The target is a bacterial DNA polymerase beta domain protein region: MKTPLALPIKIPIVKLKDFCQRNEIDKLSLFGSVLREDFTPESDVDLLVEFAKGKTPGLAIVDLQDELSQMLGREVDLRTPAELSHFFRERVLSEAVIIYAKN

The starting binder is an antibody Fv: VH: QVQLLESGAVLARPGTSVKISCKASGFTVTQHIMHWVKQRPGQGLEWIGGNISPYRSPMYDPKFQGRVTITADTSTSTVFMELSSLRSEDTAVYYCARTDLSSLGYWGQGTLVTVSS VL: DIQMTQSPSSLSASVGDRVTITCKASQDIDDYLSWYQQKPEKAPKSLIYYTTQLEDGVPSRFSGSGSGTDYTLTISSLQPEDFATYYCLQTDGTPFTFGGGTKVEIK

The predicted pose of the binder on its target:
């Protein structure tokens, strides 16, 4: 299987940059099974999103999740740091692989 | 400021092993994909392998199959590459690099490994 | 493996010239192509990623284009600091593969 950027998923770089800029995202990262050997063609893609201060959307995050799912051609589970279980939060934050960061 | 600082030059005998370090500063090494690149004297660049995550096996170019091991120590923010069963064609500069979007955006200064025959 | 054929292997040019370097992939690499500049005894420096995207701090005289299997680096007006060896890299599939390099020399 092709592994663009050494990842098990294809990321359309220009589309991703545009999406993050339009939605005032500071950082977008992969976490979960996509970073492990148990990732499969059937697996959801877990994304960790950090918005600019004061820009976190409320219910609109579901629309962002849907747009990312269409962009990546796979089901996306989009989470903010606050939505992570505190049992795993510190580990996920330190190990999530960044695919977009605002300069 | 992102920096990658590699260990010093190595003079090695054929059949032995070498382990090169790449210390990262200005970022968390586990949050980025780290790569190793070989360049023989006067020659082009050759990708050796890379690691997505500490919980996955690294990916290697088959040409180095069984001789290269990429590891990381998160407590020291350091990535390692060990090359065993050294041969004369392993004489090269070895670079560590970090992915930035779709490129190798940050590079170490390179480590010269000389294998005397 | 995806083979990258880079041409020319060397060229001579004068300051102010327009320089064009090409890379051809053995299969579609879906714009996962980057360009690097390397000067003697230095690490490579990333210039362009994802075919057309200029890295921060890289002068606008550098540009990239292409799609599918055919990709081009252009230097619109060569400057003295641009004499170096240039490499393309495909990152669409492992093993990642570099082009053979293009040495740009002053004439």
């Amino acid at each position: 299987m092709k592994t663009p950027l050494a990842l098990p998923i294809k990321i359309p770089i220009v589309k991703l940059k545009d999406f993050c800029q339009r939605n005032e995202i500071d950082k977008l990262s992969l976490f979960g099974s996509v970073l492990r050997e148990d990732f499969t063609p059937e697996s959801d893609v877990d994304l960790l999103v950090e918005f600019a201060k004061g820009k976190t959307p409320g219910l609109a995050i579901v629309d962002l999740q849907d747009e990312l799912s269409q962009m990546l051609g796979r089901e996306v589970d989009l989470r903010t740091p606050a939505e992570l279980s505190h049992f795993f939060r510190e580990r996920v934050l330190s190990e999530a692989v960044i695919i977009y960061a605002k300069n | 400021q992102v920096q990658l600082l590699e260990s010093g030059a190595v003079l090695a005998r054929p059949g032995t092993s070498v382990k090169i370090s790449c210390k990262a500063s200005g970022f968390t090494v586990t949050q980025h994909i780290m790569h190793w690149v070989k360049q023989r004297p006067g020659q082009g660049l050759e990708w050796i392998g890379g690691n997505i995550s500490p919980y996955r096996s690294p990916m290697y170019d088959p040409k180095f199959q069984g001789r290269v091991t990429i590891t990381a120590d998160t407590s020291t923010s350091t990535v390692f590459m060990e090359l065993s069963s050294l041969r004369s064609e392993d004489t090269a500069v070895y670079y560590c690099a970090r992915t930035d979007l779709s490129s190798l955006g940050y590079w170490g200064q390179g480590t010269l490994v000389t294998v005397s025959s | 493996d995806i083979q990258m054929t880079q041409s020319p292997s060397s060229l001579s040019a004068s300051v102010g010239d327009r320089v064009t370097i090409t890379c051809k992939a053995s299969q579609d690499i879906d714009d996962y192509l980057s360009w690097y500049q390397q000067k003697p005894e230095k690490a490579p420096k990333s210039l362009i990623y994802y075919t057309t995207q200029l890295e921060d701090g890289v002068p606008s005289r550098f540009s990239g284009s292409g799609s599918g299997t055919d990709y081009t680096l252009t230097i619109s007006s060569l400057q003295p600091e641009d004499f170096a060896t240039y490499y393309c890299l495909q990152t669409d599939g492992t093993p990642f593969t570099f082009g053979g390099g293009t040495k740009v020399e002053i004439k």

The site takes in the target's N-terminal loop (Met1 to Pro12), helical Ile13, Val14 and Lys17, the turn from Leu35 to Glu37, and a helix running into a strand (Leu93 to Tyr100). Binder residues are marked HC or LC, for heavy or light chain, and numbered sequentially along each; unmarked residues are the target's. Every structure and verdict here is a prediction model's reading of the interface, and none is a laboratory measurement.

Problem: HC Gln31 hydrogen-bonds to the backbone of Leu93 and Ile98 and packs against Ser94, Ala96 and Ile98. How does HC Gln31Asn fare?

Solution: It is superior by the score and becomes the incumbent, the design to beat. Asparagine keeps both bonds and adds others to the Ser94 and Ala96 backbone. The shorter amide probably fits this exposed main chain better.

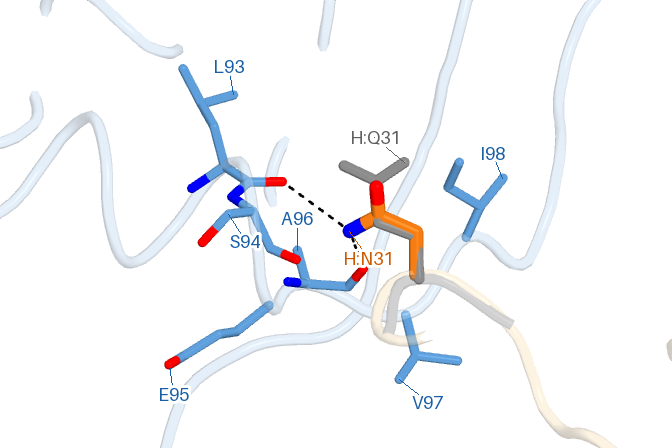
HC Gln31Asn beside Leu93 to Ile98, with the old side chain gray, the new one orange and target residues blue. Dashes in these pictures mark polar contacts in a single prediction; the description keeps to bonds found in a majority of the models.

Problem: HC Ser53 bonds to the Leu35 backbone, LC Asp30 pairs with Lys10, and LC Tyr50 rests on Ile13 and Val14. What comes of HC Ser53Leu/LC Asp30Asn/LC Tyr50Thr?

Solution: By the score, this mutant is inferior. The Leu35 bond and Lys10 salt bridge disappear, and threonine reaches only Val14. Any of these losses could contribute.

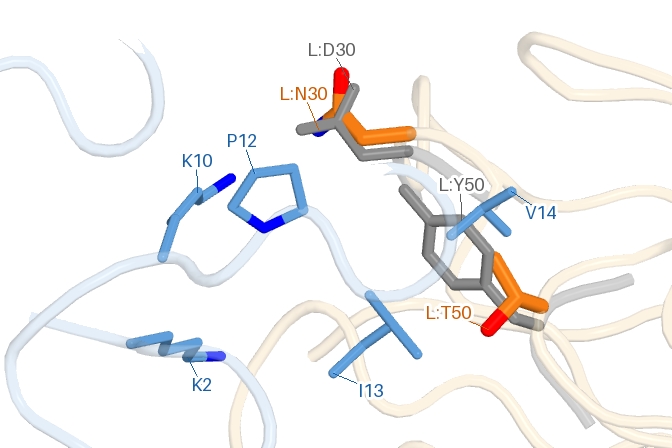
LC Tyr50Thr and LC Asp30Asn near Lys10, Ile13 and Val14.

Problem: HC Thr30 bonds to the Ser94 backbone, and LC Phe96 packs against Leu5 and Ala6. What about HC Thr30Asn/LC Phe96Tyr?

Solution: The pair is inferior by the score. Asparagine keeps the bond, and tyrosine bonds to the Leu5 and Ala6 backbone. However, LC Asp92 releases Lys2 and LC Tyr32 leaves Leu5, so the hydroxyl may displace the N-terminal loop.

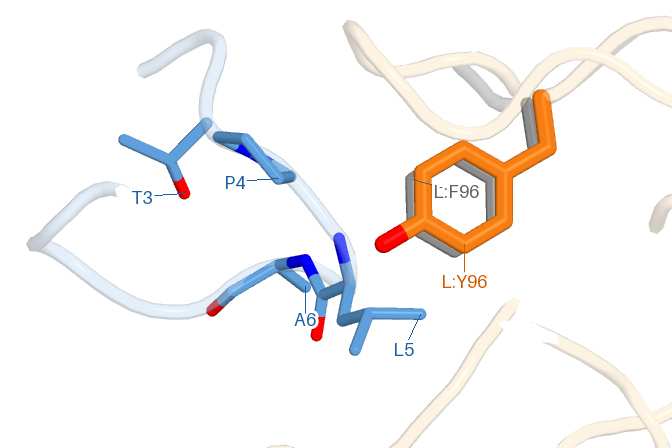
LC Phe96Tyr beside Leu5 and Ala6.

Problem: HC Arg56 lies along Leu35 to Glu37, LC Tyr49 touches Ile13 and bonds to Lys17, and LC Tyr50 covers Ile13 and Val14. How does HC Arg56Glu/LC Tyr49Phe/LC Tyr50Phe compare?

Solution: It is far inferior by the score, and the model cannot place it reliably. Glutamate might repel Glu37, and phenylalanine cannot hydrogen-bond to Lys17, but neither explanation can be checked.

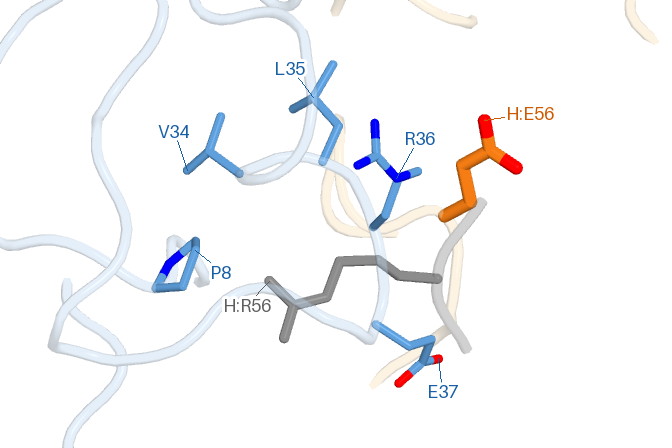
HC Arg56Glu, overlaid on the incumbent's pose, near Leu35, Arg36 and Glu37.

Problem: HC Tyr55 packs against Arg36 and Glu95 and bonds to the latter, while LC Tyr50 covers Ile13 and Val14. What follows from HC Tyr55Pro/LC Tyr50Ser?

Solution: The mutant is superior by the score, and both edits carry forward. Proline retains only Arg36 and serine just grazes its neighbors, but HC Ile33 gains Val97 and HC Leu101 gains Ile13. Shedding two rings may let other residues settle closer.

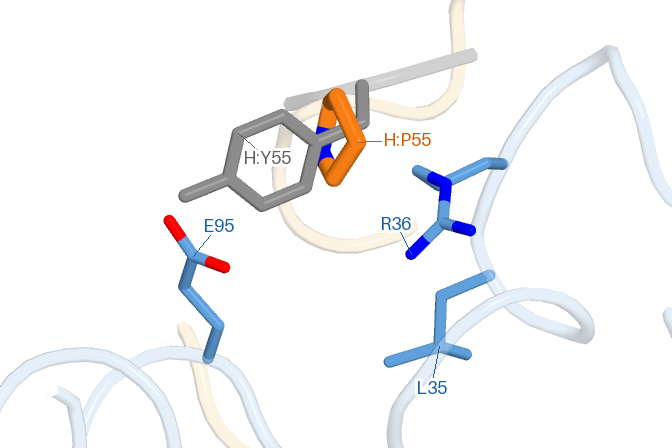
HC Tyr55Pro near Arg36 and Glu95.

Problem: HC His32 leans on Ile98. Where does HC His32Tyr stand?

Solution: It is inferior by the score. Tyrosine still meets Ile98, but HC Ile33 loses Val97 and LC Asp28 loses Lys2. The larger ring perhaps shifts the fit.

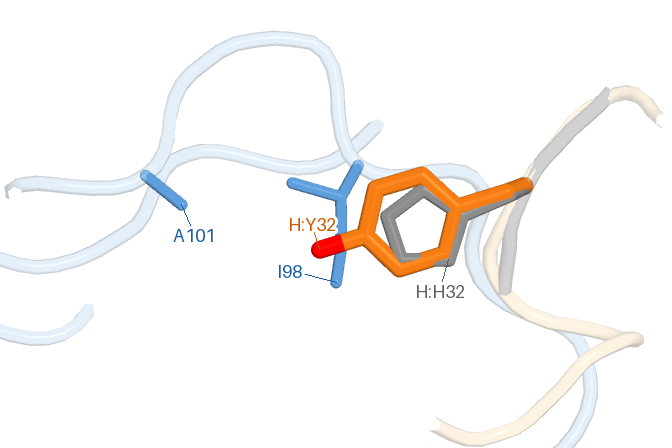
HC His32Tyr with Ile98 and Ala101.

Problem: HC Arg56 packs against Pro8 and Leu35 and bonds to the Leu35 and Arg36 backbone. LC Asp92 forms a salt bridge with Lys2. How does HC Arg56Lys/LC Asp92Gln do?

Solution: The score marks it far inferior. Both new residues only brush the target. Lysine lacks arginine's broad bonding head and glutamine lacks aspartate's charge, so either could be responsible.

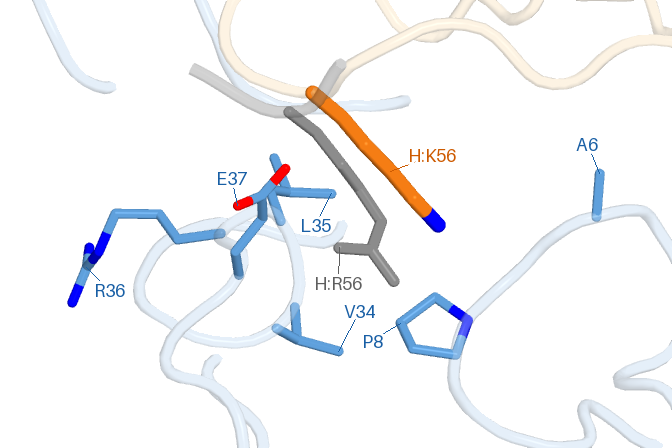
HC Arg56Lys near Pro8, Leu35 and Arg36.

Problem: HC Ser102 touches Ile13, and LC Phe96 touches Leu5 and Ala6. What results from HC Ser102Asn/LC Phe96Tyr?

Solution: This mutant is far inferior by the score. Asparagine keeps Ile13, and tyrosine again bonds to the target's backbone. LC Tyr32 again loses Leu5, and the Lys10 salt bridge breaks. The repeated loss suggests that the hydroxyl disturbs the loop, though tyrosine is never tested alone.

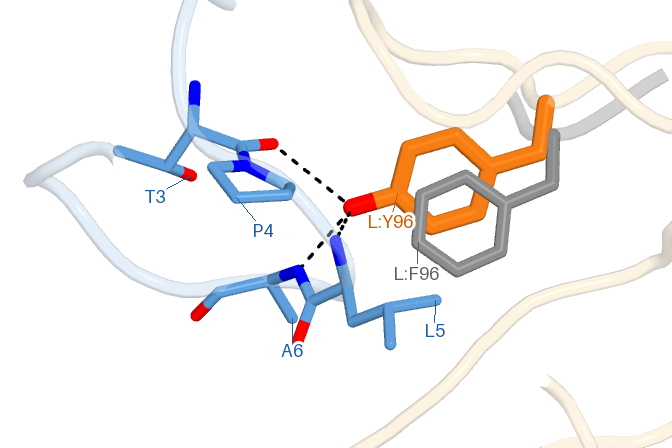
LC Phe96Tyr against Thr3 to Ala6.

Problem: HC Pro54 grazes Glu95. LC Tyr32 packs against Pro4, Leu5 and Lys10 and bonds to the Ile11 backbone. What of HC Pro54Ile/LC Tyr32Lys?

Solution: Far inferior by the score, it yields no dependable arrangement. Replacing a well-packed ring with a positive charge beside Lys10 is a plausible cause, although the proline edit may contribute.

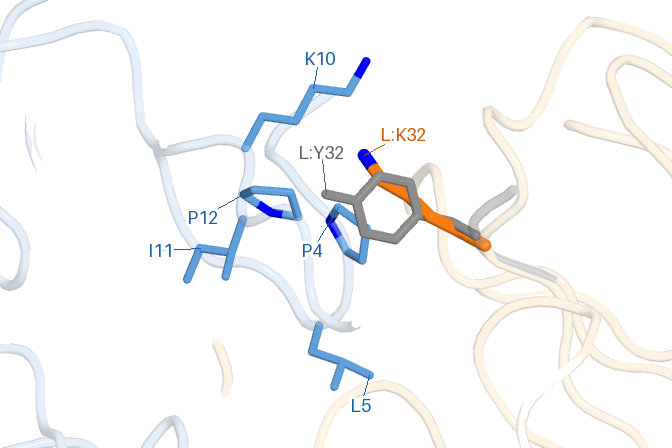
LC Tyr32Lys near Pro4, Leu5, Lys10 and Ile11.

Problem: HC Ser53 now bonds to the Glu95 backbone, while LC Thr94 bonds to Thr3 and touches Ala6. How does HC Ser53Asp/LC Thr94Ser rank?

Solution: It is far inferior by the score. Neither replacement holds a lasting contact. Aspartate may be unwelcome near acidic Glu95, and threonine's methyl may have steadied the bonds to Thr3.

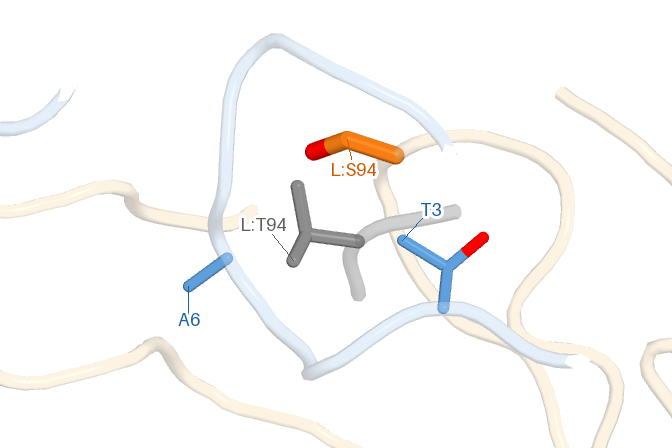
LC Thr94Ser with Thr3 and Ala6.

Problem: HC Thr30 bonds to the Ser94 backbone, and LC Tyr32 bonds to that of Ile11 while packing against the loop. What does HC Thr30His/LC Tyr32Trp do?

Solution: By the score, the result is far inferior. Histidine only skims Ser94 to Val97, and tryptophan packs against Pro4, Leu5, Ile11 and Ile13. Both hydrogen bonds are gone, and bulk apparently cannot replace them.

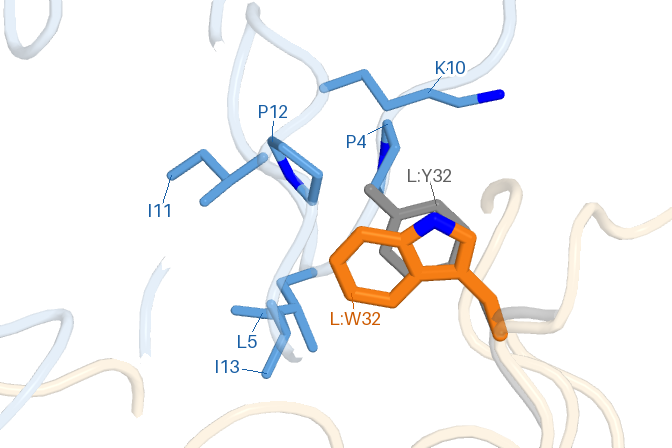
LC Tyr32Trp among Pro4, Leu5, Ile11 and Ile13.

Problem: LC Ser50 lightly brushes Ile13 and Val14. How does LC Ser50Ile fare?

Solution: This single edit is far inferior by the score. Isoleucine packs against both, but HC Ser102 loses Ile13 and HC Ile33 loses Val97. A branched side chain here may push the target away from the heavy chain.

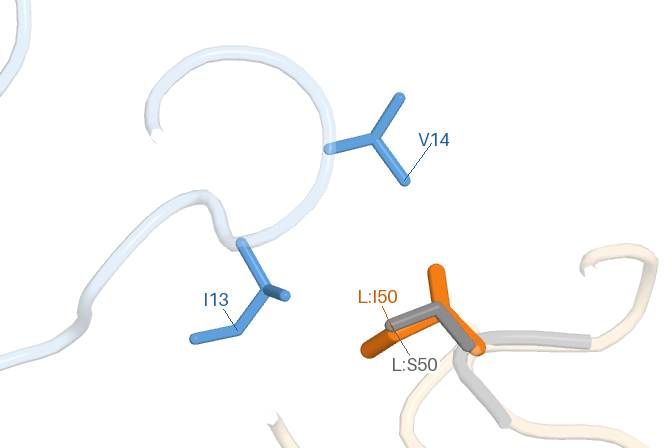
LC Ser50Ile facing Ile13 and Val14.

Problem: HC Ser57 bonds through its backbone to Glu37, LC Asp56 bonds to Asn103, and LC Thr91 shares a backbone bond with Leu5. What about HC Ser57Thr/LC Asp56Glu/LC Thr91Phe?

Solution: The mutant is superior by the score and takes over as the incumbent. Threonine bonds to Glu37, glutamate finds no steady partner, and phenylalanine packs against Leu5 while keeping the backbone bond. LC Thr94 also gains a bond to Met1. Covering hydrophobic Leu5 plausibly helps, but the three edits cannot be separated.

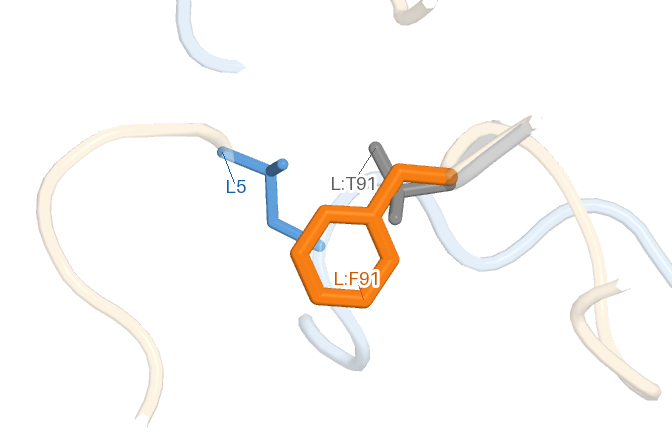
LC Thr91Phe beside Leu5.

Problem: LC Phe96 sits against Leu5 and Ala6. How does LC Phe96Trp compare?

Solution: It is far inferior by the score. Tryptophan touches only Leu5, which loses its backbone bond to LC Phe91 and its packing with LC Tyr32 and HC Ser102. The larger ring probably crowds Leu5 out of position.

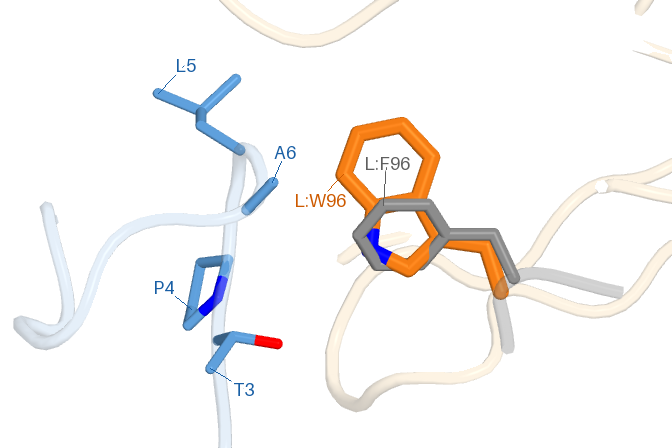
LC Phe96Trp near Leu5 and Ala6.

Problem: HC Pro54 skims Glu95, and LC Phe96 packs against Leu5 and Ala6. What comes of HC Pro54Gly/LC Phe96Asn?

Solution: The score finds the pair far inferior. Glycine makes no stable contact, and asparagine scarcely reaches Leu5, which loses two other partners. A small polar residue likely leaves the pocket underfilled, and glycine may loosen its own loop.

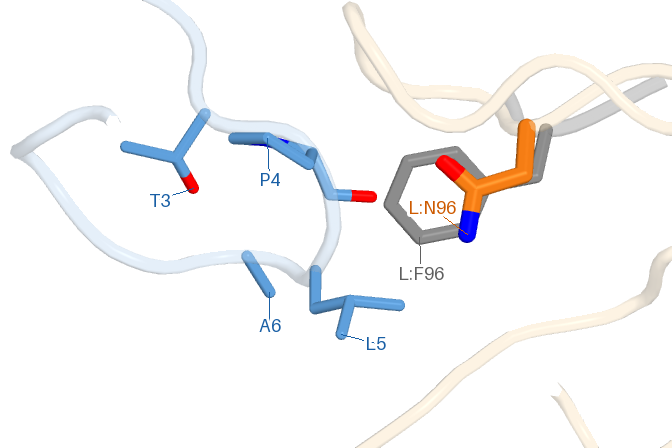
LC Phe96Asn beside Leu5 and Ala6.

Problem: LC Asp92 pairs with Lys2 and shares a backbone bond with Thr3. Where does LC Asp92Leu stand?

Solution: It is far inferior by the score. Leucine touches only Met1, and LC Thr94 loses its bonds to Met1 and Thr3. The salt bridge seems to position the whole N-terminus, consistent with the earlier glutamine mutant.

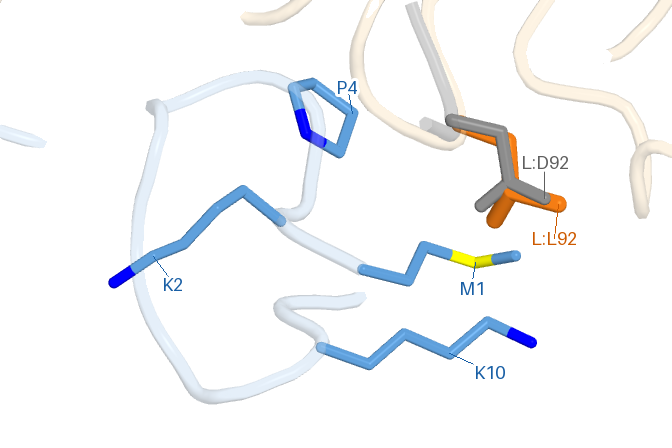
LC Asp92Leu near Met1 and Lys2.

Problem: HC Ser102 touches Leu5 and Ile13, and LC Phe91 both packs against and bonds to Leu5. How does HC Ser102Thr/LC Phe91Ser do?

Solution: By the score, it is far inferior. Threonine preserves both contacts, whereas serine keeps only the backbone bond, and LC Thr94 releases Thr3. The missing ring is the likelier cause.

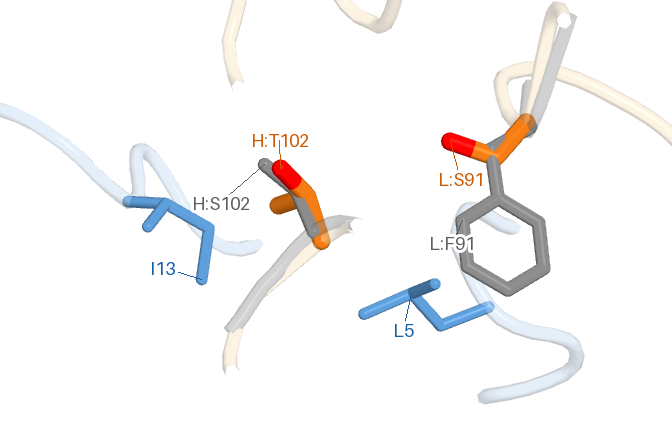
LC Phe91Ser and HC Ser102Thr with Leu5 and Ile13.

Problem: HC Pro54 lies at the edge of Glu95, and LC Phe91 holds Leu5. What follows from HC Pro54Ile/LC Phe91Ser?

Solution: This mutant is far inferior by the score. Isoleucine only grazes Glu95, serine again gives up the Leu5 packing, and backbone bonds to Met1 and Thr3 vanish. Both serine mutants point to the ring's value, though neither isolates it.

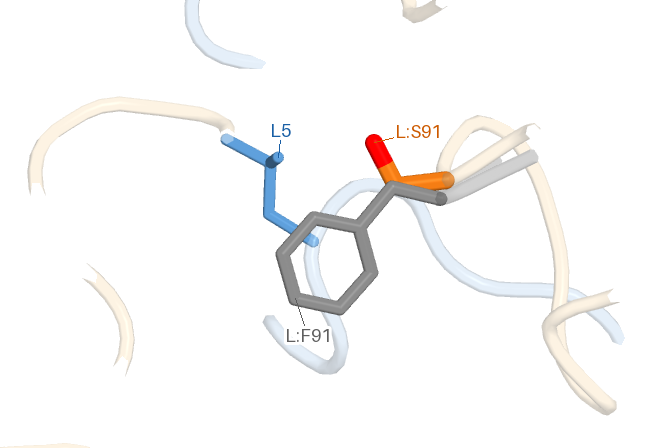
LC Phe91Ser next to Leu5.

The best design carries HC Gln31Asn/Tyr55Pro/Ser57Thr and LC Tyr50Ser/Asp56Glu/Thr91Phe. It is far superior to the start by the score, with a confidently predicted interface: VH: QVQLLESGAVLARPGTSVKISCKASGFTVTNHIMHWVKQRPGQGLEWIGGNISPPRTPMYDPKFQGRVTITADTSTSTVFMELSSLRSEDTAVYYCARTDLSSLGYWGQGTLVTVSS VL: DIQMTQSPSSLSASVGDRVTITCKASQDIDDYLSWYQQKPEKAPKSLIYSTTQLEEGVPSRFSGSGSGTDYTLTISSLQPEDFATYYCLQFDGTPFTFGGGTKVEIK

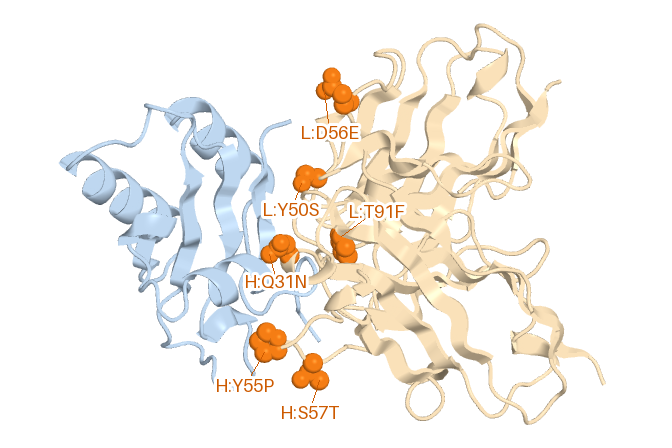
The whole final complex, with the target pale blue, the binder pale orange and side chains that differ from the start as orange spheres.

The predictions favor a binder that grips the target's N-terminal loop and the backbone from Leu93 to Ile98. Around Leu5 they prefer phenylalanines at LC 91 and 96 and tyrosine at LC 32, whose hydroxyl can also reach Ile11. Acidic LC Asp92 and LC Asp30 meet Lys2 and Lys10, and LC Thr94 secures Met1 and Thr3. At the second patch, they favor a short amide at HC 31, flanked by HC Thr30 and HC His32. HC Arg56 and HC Thr57 hold Leu35 and Glu37, and LC Tyr49 reaches Ile13 and Lys17, though their support comes only from combined edits.

The clearest things to avoid are tryptophan at LC 96, loss of the charge at LC 92, isoleucine at LC 50 and tyrosine at HC 32. Polar replacements for the rings around Leu5 also appear only in inferior mutants. On this target, a new local contact is predicted to help only when the surrounding contacts largely stay in place.